Biochemist: Which surface does this minibinder cover on its target, a phosphoesterase from a Bacillota bacterium?

The target sequence is: MEIGIISDTHIIKDLYKLKVFLNTKLKNIDTLIHLGDYKSIKAYNFLKENKKLYGVYGNVDDKGIKDSITKKRIISLNGYRIGLFHGHGDKSTTIKRVLEEFKNEKVDIITFGHSHKPLLKTKKGILLLNPGSPFNKRREKWYTYIILKLEEDYIESKMKFYKN

The 90-residue starting design is: MKRSITISLILKQDPDDPDDSDNAKAKLKITFDEDGKKFSASRDVKLSEDAVQKAVDELVKKFNKYKKEVLKLAEKLGLGVSELYRIRRS

The two are predicted to dock like this:
């Protein structure tokens, strides 16, 4: 089972950029995780209409998004429990906030965003994934997203780096 | 010219104890892809908080060890091994 993971897309009006990404980088991917900061309800609805979307909201998302989905979520895909949380908050680091959010939960994988910093890390039997951003690299040289492959006894996390 | 880099973390869990992922075997793989020509290197890693970071640092050194082959690809890519270091710090 292959899953696309993206975050921090920050699309106000440019749905064409999003459509091109879905039809090229995620061409053969039906299931999508989005960790928040879609920005506009139009971008959220576009993703929902074109992929099997599992999402949480981020700190800059429009009210319509925040009313439609939750801040934190645990999903089950191919027998793996996956925590979703954008990672926003006032205290500590993003990673510490994310770990605290799931400290009392049984999860195999935690996915998060917010920092725009791609991350592939393990801690105490948990796989921590930050996809960075496919459209908003700030000072980075590369745009990023994750392809996650889930099998019975095998996990592959592919961090994809690309440029315009 | 289409250029991409893929960093893959591959985890294989013990099916007898699914909560014992600290003992799982892991592999880190780096792939350069330029117009369908792929160059890759991989390394086994210990699962720890900093294991992925250290493994990426070691894999980048492995590309430097094979400098002639890597430099020819890097010249065509224009971003080379130094771009991998920046990606890790992003």
């Amino acid at each position: 089972m292959e899953i696309g993971i993206i975050s921090d897309t920050h699309i106000i009006k440019d749905l064409y950029k999003l459509k091109v990404f879905l039809n090229t980088k995620l061409k053969n991917i039906d299931t999508l995780i989005h960790l928040g900061d879609y920005k506009s309800i139009k971008a959220y609805n576009f993703l929902k209409e074109n992929k099997k979307l599992y999402g949480v909201y981020g700190n800059v998302d429009d009210k319509g998004i925040k009313d439609s989905i939750t801040k934190k979520r645990i999903i089950s895909l191919n027998g793996y429990r996956i925590g979703l949380f954008h990672g926003h908050g006032d205290k500590s680091t993003t990673i510490k906030r994310v770990l605290e959010e799931f400290k009392n939960e049984k999860v195999d994988i935690i996915t998060f965003g917010h920092s725009h910093k791609p991350l592939l890390k393990t801690k105490k039997g948990i796989l921590l994934l930050n996809p960075g951003s496919p459209f908003n690299k700030r000072r980075e040289k590369w745009y990023t997203y994750i392809i996650l492959k889930l099998e019975e006894d095998y996990i592959e996390s592919k961090m994809k780096f690309y440029k315009n | 010219m289409k250029r991409s880099i893929t960093i893959s973390l591959i985890l294989k869990q013990d099916p007898d104890d699914p909560d014992d992922s600290d003992n799982a075997k892991a592999k880190l793989k780096i792939t350069f892809d330029e117009d369908g020509k792929k160059f890759s290197a991989s390394r086994d890693v210990k699962l720890s908080e900093d294991a992925v970071q250290k493994a990426v640092d070691e894999l980048v050194k492995k590309f430097n060890k094979y400098k002639k082959e890597v430099l020819k690809l890097a010249e065509k890519l224009g971003l080379g091994v130094s771009e991998l270091y920046r990606i890790r710090r992003s």

Structural biologist: It covers a sheet edge and the side chains beside it. The binder's first strand pairs with the target's backbone from Asp153 to Phe161. Every structure and effect on binding we discuss is computed by a prediction model, not measured in a laboratory.

Biochemist: The first trial is L9M, in that first strand, where Leu9 pairs with the backbone of target Ser157. Is predicted binding stronger or weaker?

Structural biologist: Neither; about equal, so the starting design stays. Met9 keeps the pairing and reaches target Leu120. Both side chains are hydrophobic and similar in size, which probably makes them interchangeable here.

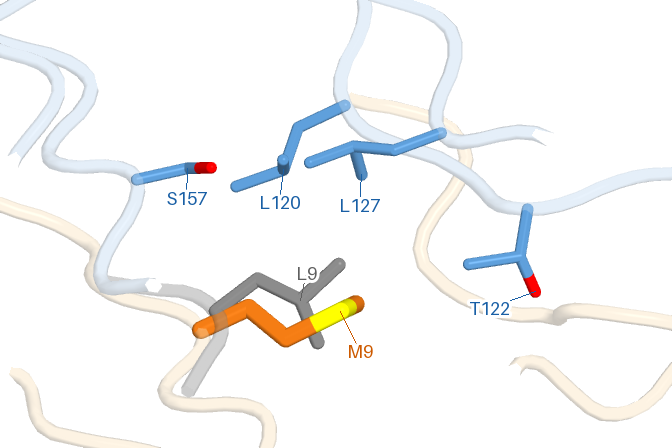
L9M beside target Leu120, Thr122, Leu127 and Ser157, with the old side chain gray, the new one orange and target residues blue. The close-ups each come from a single predicted structure, whose polar contacts are dashed; the text goes by what most predictions agree on, which may be fewer bonds.

Biochemist: Next door, Ser8 hydrogen-bonds to target Glu156 and lies against it and Lys158. If built, would S8A be expected to outbind the starting design?

Structural biologist: Most likely, yes, and it becomes the best design so far. Ala8 keeps only the Lys158 contact, so the hydroxyl appears dispensable. Farther away, binder Gly78 gains backbone bonds to target Pro118 and Leu120. These may help, though the local contacts don't explain how they arise.

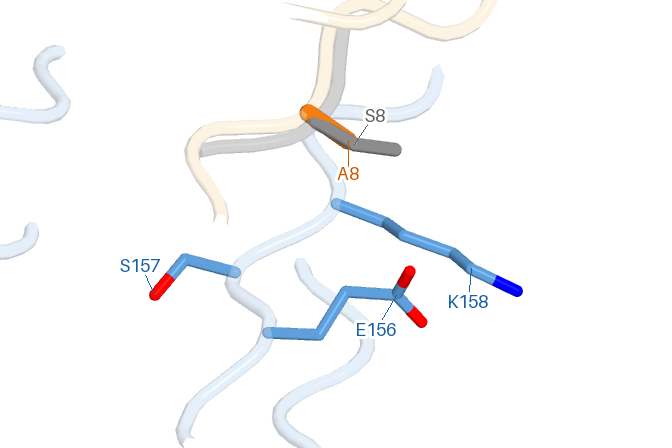
S8A with target Glu156, Ser157 and Lys158.

Biochemist: Now L11H, K76Y and S90Q together. Strand residue Leu11 touches target Leu127 and pairs with Ile155. Lys76, in the binder's second helix, grazes target Pro118, and terminal Ser90 bonds to target Gly79 and Arg81. Is predicted binding enhanced?

Structural biologist: No, greatly diminished. His11 keeps the pairing but loses Leu127, and Gln90 has no lasting contact, although Tyr76 meets target Pro118 and Phe161. Putting polar histidine beside a hydrophobic patch may be costly, but the replacements aren't separated.

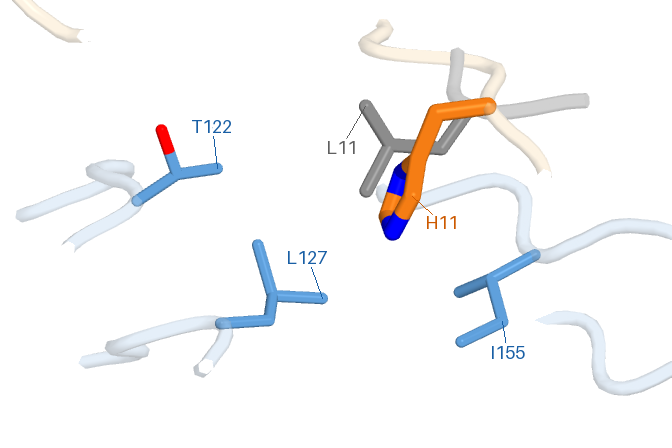
L11H with target Thr122, Leu127 and Ile155.

Biochemist: In the binder's tail loop, Glu83 rests against target Lys123 and Lys124 and bonds to the latter's backbone. Would E83L beat the best design so far?

Structural biologist: Probably not; it is predicted to fall far short. Leu83 makes no stable contact, and binder Ile10 loses target Tyr154. Leucine has neither charge nor a hydrogen-bonding side chain, so it likely suits this lysine-rich turn poorly.

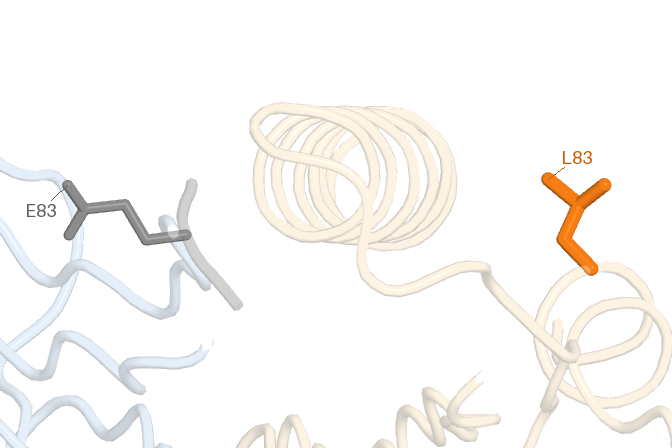
E83L, with the old binder laid onto the new pose.

Biochemist: Take L9R, G80S and V81L. Leu9 now touches target Leu120 besides pairing with Ser157. In the tail, Gly80 makes backbone bonds to target Leu120 and Thr122, and Val81 brushes Thr122. Stronger or weaker in the prediction?

Structural biologist: Much weaker. The model cannot place this binder reliably, so there are no new contacts to interpret. A charge beside Leu120 or crowding at the glycine could be responsible, but both are guesses.

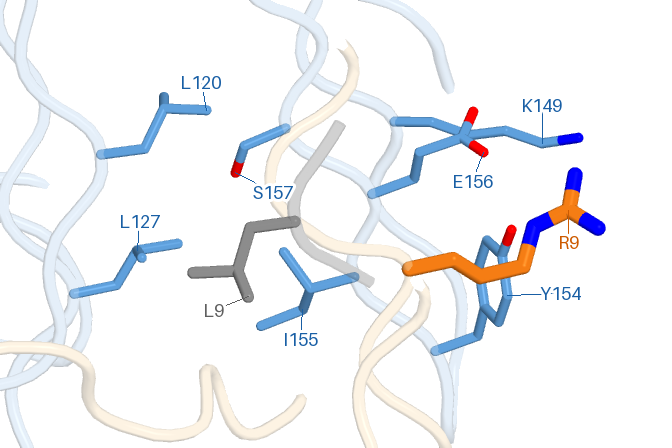
L9R laid onto the earlier design's pose, with target residues including Leu120, Leu127, Ile155 and Ser157.

Biochemist: Tail residue Leu79 only skims target Leu120. Does L79N enhance modelled binding?

Structural biologist: No, it diminishes it. Asn79 finds no lasting partner, and its binder neighbours Leu77 and Gly78 lose target Pro118. The leucine may help position this stretch despite making little contact itself.

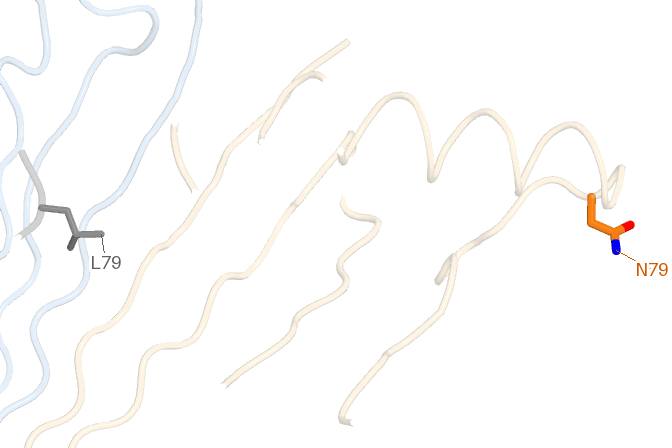
L79N, with the old binder laid onto the new pose.

Biochemist: Next come L9H, S82Q and Y85Q. Leu9 meets target Leu120 and Ser157, while tail residue Ser82 grazes target Thr122. Farther along, Tyr85 bonds to the backbone of target Asp108 and nestles among Thr122, Gly125, Ile126, Leu127 and Ile155. Is this variant predicted to bind better?

Structural biologist: Probably not; it is expected to trail badly. His9 keeps the leucine's contacts, but Gln82 disengages and Gln85 has only a bond from its backbone to Thr122. Losing the ring's broad packing is a plausible cause, though it isn't isolated.

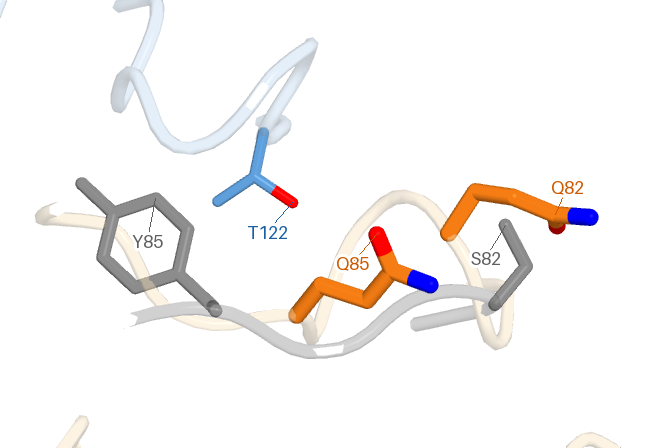
Y85Q and S82Q with target Thr122, the old binder laid onto the new pose.

Biochemist: Leu84, also in the tail, just brushes target Gly125. Does L84P make predicted binding stronger or weaker?

Structural biologist: Stronger, so it joins S8A in the best design so far. Pro84 touches Gly125 just as lightly, and binder Leu9 loses target Leu120, so the contacts don't explain the gain. Proline restricts the backbone and may hold the loop in a useful shape.

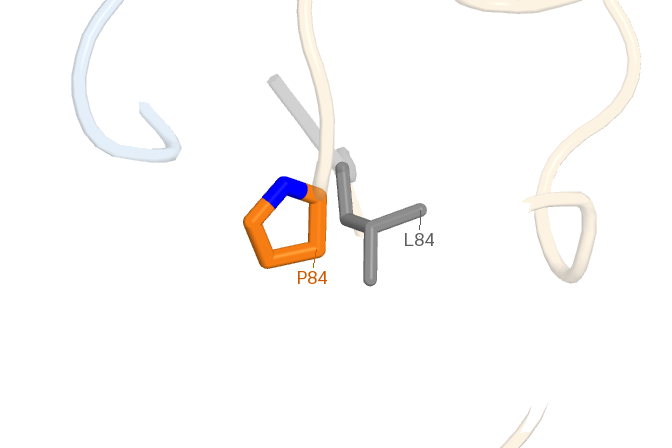
L84P in close-up.

Biochemist: Consider I10V, E69S and R88D. Strand residue Ile10 lies against target Tyr154 and Glu156. Helix residue Glu69 touches target Trp142 and forms a salt bridge with Lys163. Tail residue Arg88 skims target Gly79, Tyr80 and Asp108. Is computed binding enhanced?

Structural biologist: No, diminished. Val10 keeps only Glu156 and Ser69 loses its partners, while Asp88 gains a salt bridge to target Arg81. The losses from shortening the side chains may outweigh that gain.

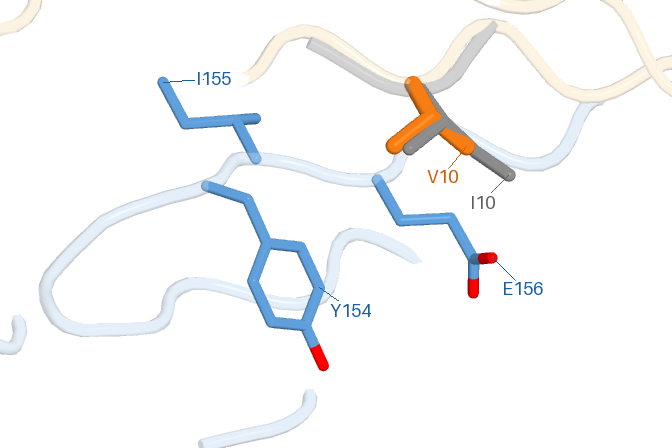
I10V with target Tyr154, Ile155 and Glu156.

Biochemist: G80A, Y85N and I87L all lie in the tail. Gly80 bonds to target Leu120 and Thr122, Tyr85 covers the patch around target Leu127, and Ile87 sits among target Tyr80, Asp153, Tyr154 and Ile155. Would they beat the best design so far?

Structural biologist: Probably not; the prediction is far worse. None of the new residues holds a stable contact, and binder Glu69 loses its partners too. The tail seems to lose its seating, but I can't assign that to one replacement.

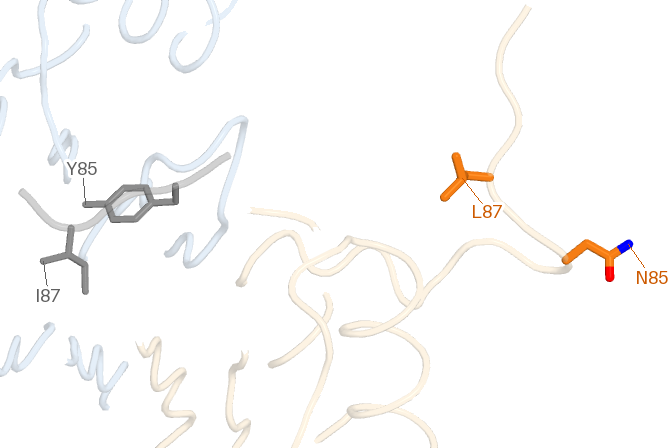
Y85N and I87L, with the old binder laid onto the new pose.

Biochemist: And I87Y alone, where the isoleucine fits between target Tyr80 and the stretch from Asp153 to Ile155? Is modelled binding stronger or weaker?

Structural biologist: Much weaker, by prediction. Tyr87 adds hydrogen bonds to target Tyr80 and the backbones of Glu152 and Tyr154, but loses Ile155. Binder Gly78 also loses its backbone bonds to the target. The larger ring probably shifts the tail at a cost the new bonds can't repay.

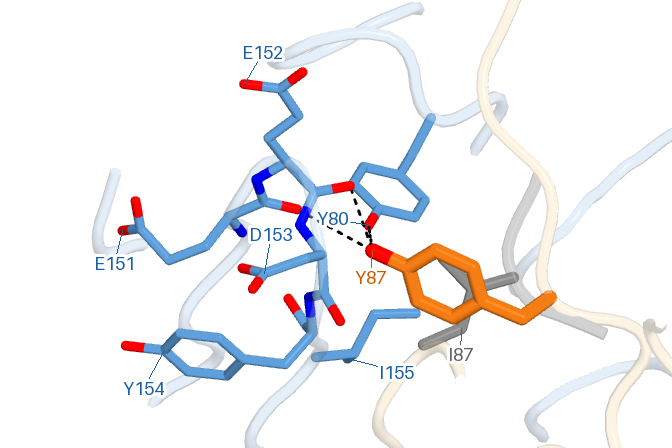
I87Y with target Tyr80 and Glu151 through Ile155.

Biochemist: Now I10F, L11H and L77F. Ile10 touches target Tyr154 and Glu156, and Leu11 meets target Leu127 and Ile155. Leu77, ending the second helix, contacts target Pro118, Leu119, Leu120 and Met159. Is predicted binding enhanced?

Structural biologist: No, sharply diminished. Phe77 adds target Phe161, but Phe10 loses Glu156, His11 trades Leu127 for packing against Ile155, and binder Gln13 unpairs from target Asp153. Both variants carrying His11 fare badly, which casts suspicion on it without proving it responsible.

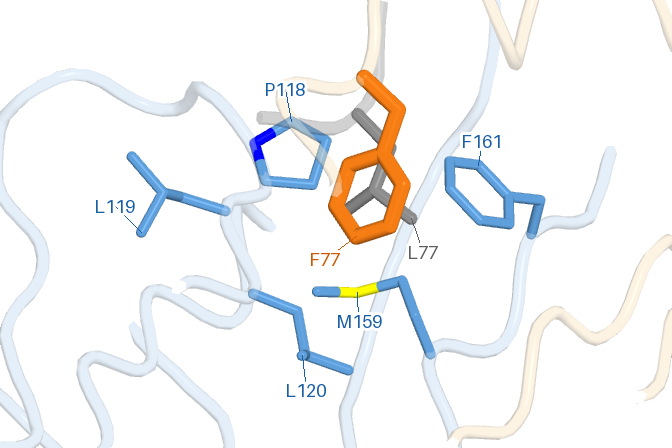
L77F with target Pro118, Leu119, Leu120, Met159 and Phe161.

Biochemist: What about L77A, S82E and Y85F? Leu77 has those same contacts, Ser82 now bonds to the backbone of target Thr122, and Tyr85 covers its patch while bonding to target Asp108. If built, would this be expected to bind better?

Structural biologist: Most likely, yes, and all three enter the best design so far. Ala77 makes backbone bonds with target Leu119 and Leu120 and touches Phe161. Glu82 bonds to target Thr122 and the Lys124 backbone while lying against Lys123. Phe85 gives up target Asp108 and Ile155 but keeps the rest of its patch. Alanine may let the backbone approach, and glutamate may suit the lysines, but the credit belongs to the set.

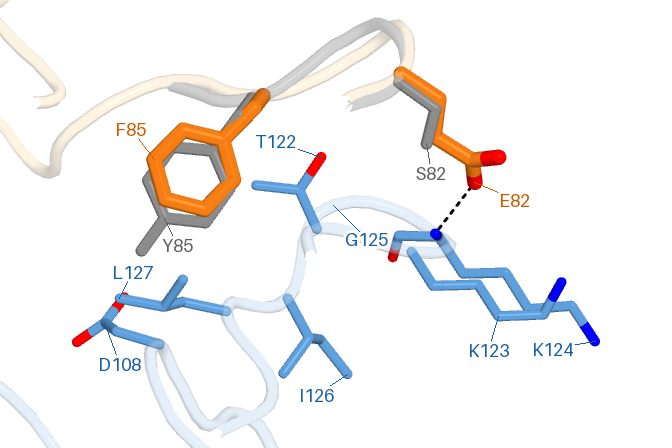
Y85F and S82E with target Asp108 and Thr122 through Leu127.

Biochemist: Then R3K, L9W and L73F. Strand residue Arg3 touches target Trp142, Leu9 again meets target Leu120 and Ser157, and helix residue Leu73 rests on target Trp142 and Phe161. Is modelled binding stronger or weaker?

Structural biologist: Weaker. Lys3 and Phe73 keep the same partners, while Trp9 stays paired with Ser157 but loses Leu120. Binder Ala8 also loses target Lys158. Tryptophan may be too bulky here, though the other replacements could contribute.

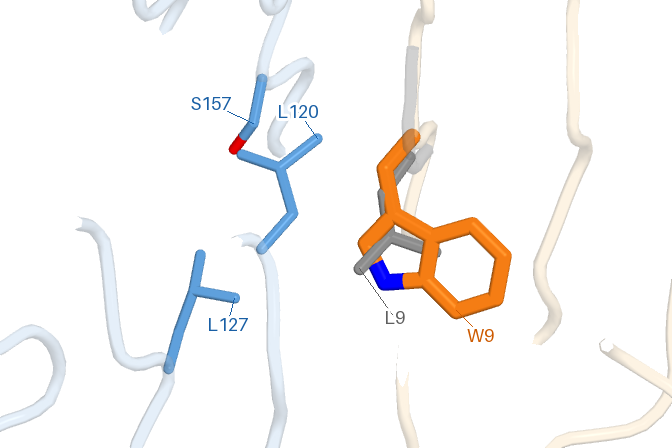
L9W with target Leu120, Leu127 and Ser157.

Biochemist: Binder Leu11 still touches target Leu127 and pairs with Ile155. Does L11M enhance predicted binding?

Structural biologist: No, it diminishes it. Met11 keeps those contacts and adds packing against Ile155, so the local picture offers no explanation. Binder Ile10 loses target Tyr154 and binder Glu82 rearranges its bonds, suggesting that the more flexible side chain may alter the wider fit.

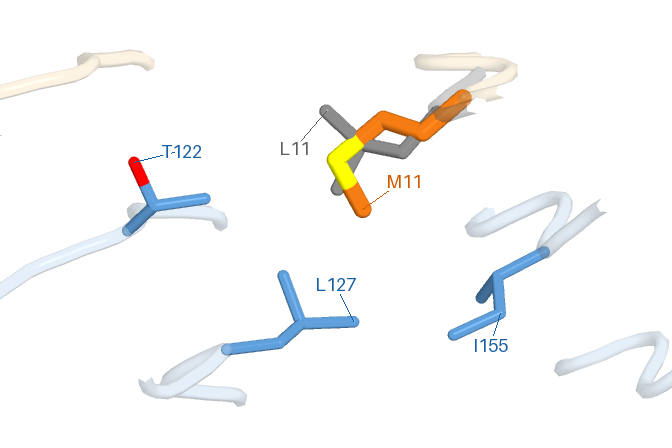
L11M with target Thr122, Leu127 and Ile155.

Biochemist: Which design is best overall?

Structural biologist: The one carrying S8A, L77A, S82E, L84P and Y85F. It is predicted to bind far better than the start, with a confidently modelled interface.

Its sequence is: MKRSITIALILKQDPDDPDDSDNAKAKLKITFDEDGKKFSASRDVKLSEDAVQKAVDELVKKFNKYKKEVLKLAEKAGLGVEEPFRIRRS

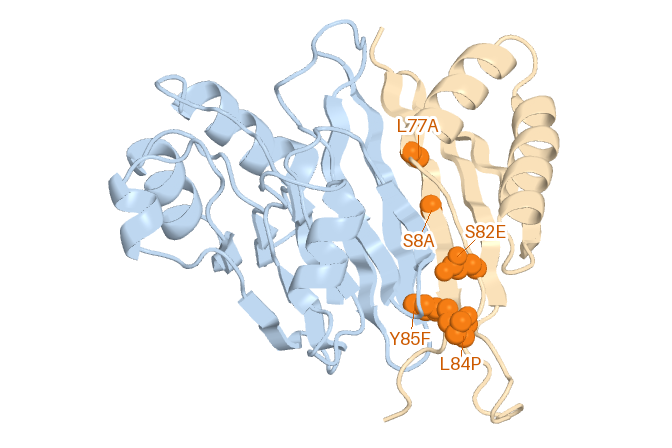
The whole final complex, with the target pale blue, the binder pale orange and side chains that differ from the start as orange spheres.

Biochemist: So what does this target want from a binder?

Structural biologist: The predictions favor a strand that pairs with the target's sheet edge through binder Ile5, Ile7, Leu9, Leu11 and the adjoining Gln13. Along it, they prefer alanine to serine at position 8 and leucine to methionine at 11, and accept leucine or methionine at 9. Binder Leu73 covers target Trp142 and Phe161, while the binder's small Ala77, Gly78 and Gly80 offer backbone bonds around target Leu120.

In the tail, they favor leucine at 79, glutamate at 83, proline at 84 and compact, hydrophobic isoleucine at 87. Glutamate at 82 and an aromatic ring at 85 also look suitable, although, as with Ala77, that evidence comes from combined replacements.

They disfavor asparagine at 79, leucine at 83 and tyrosine at 87. Less certainly, they argue against charged, polar or very bulky side chains at 9, histidine at 11, and trading the ring at 85 for an amide.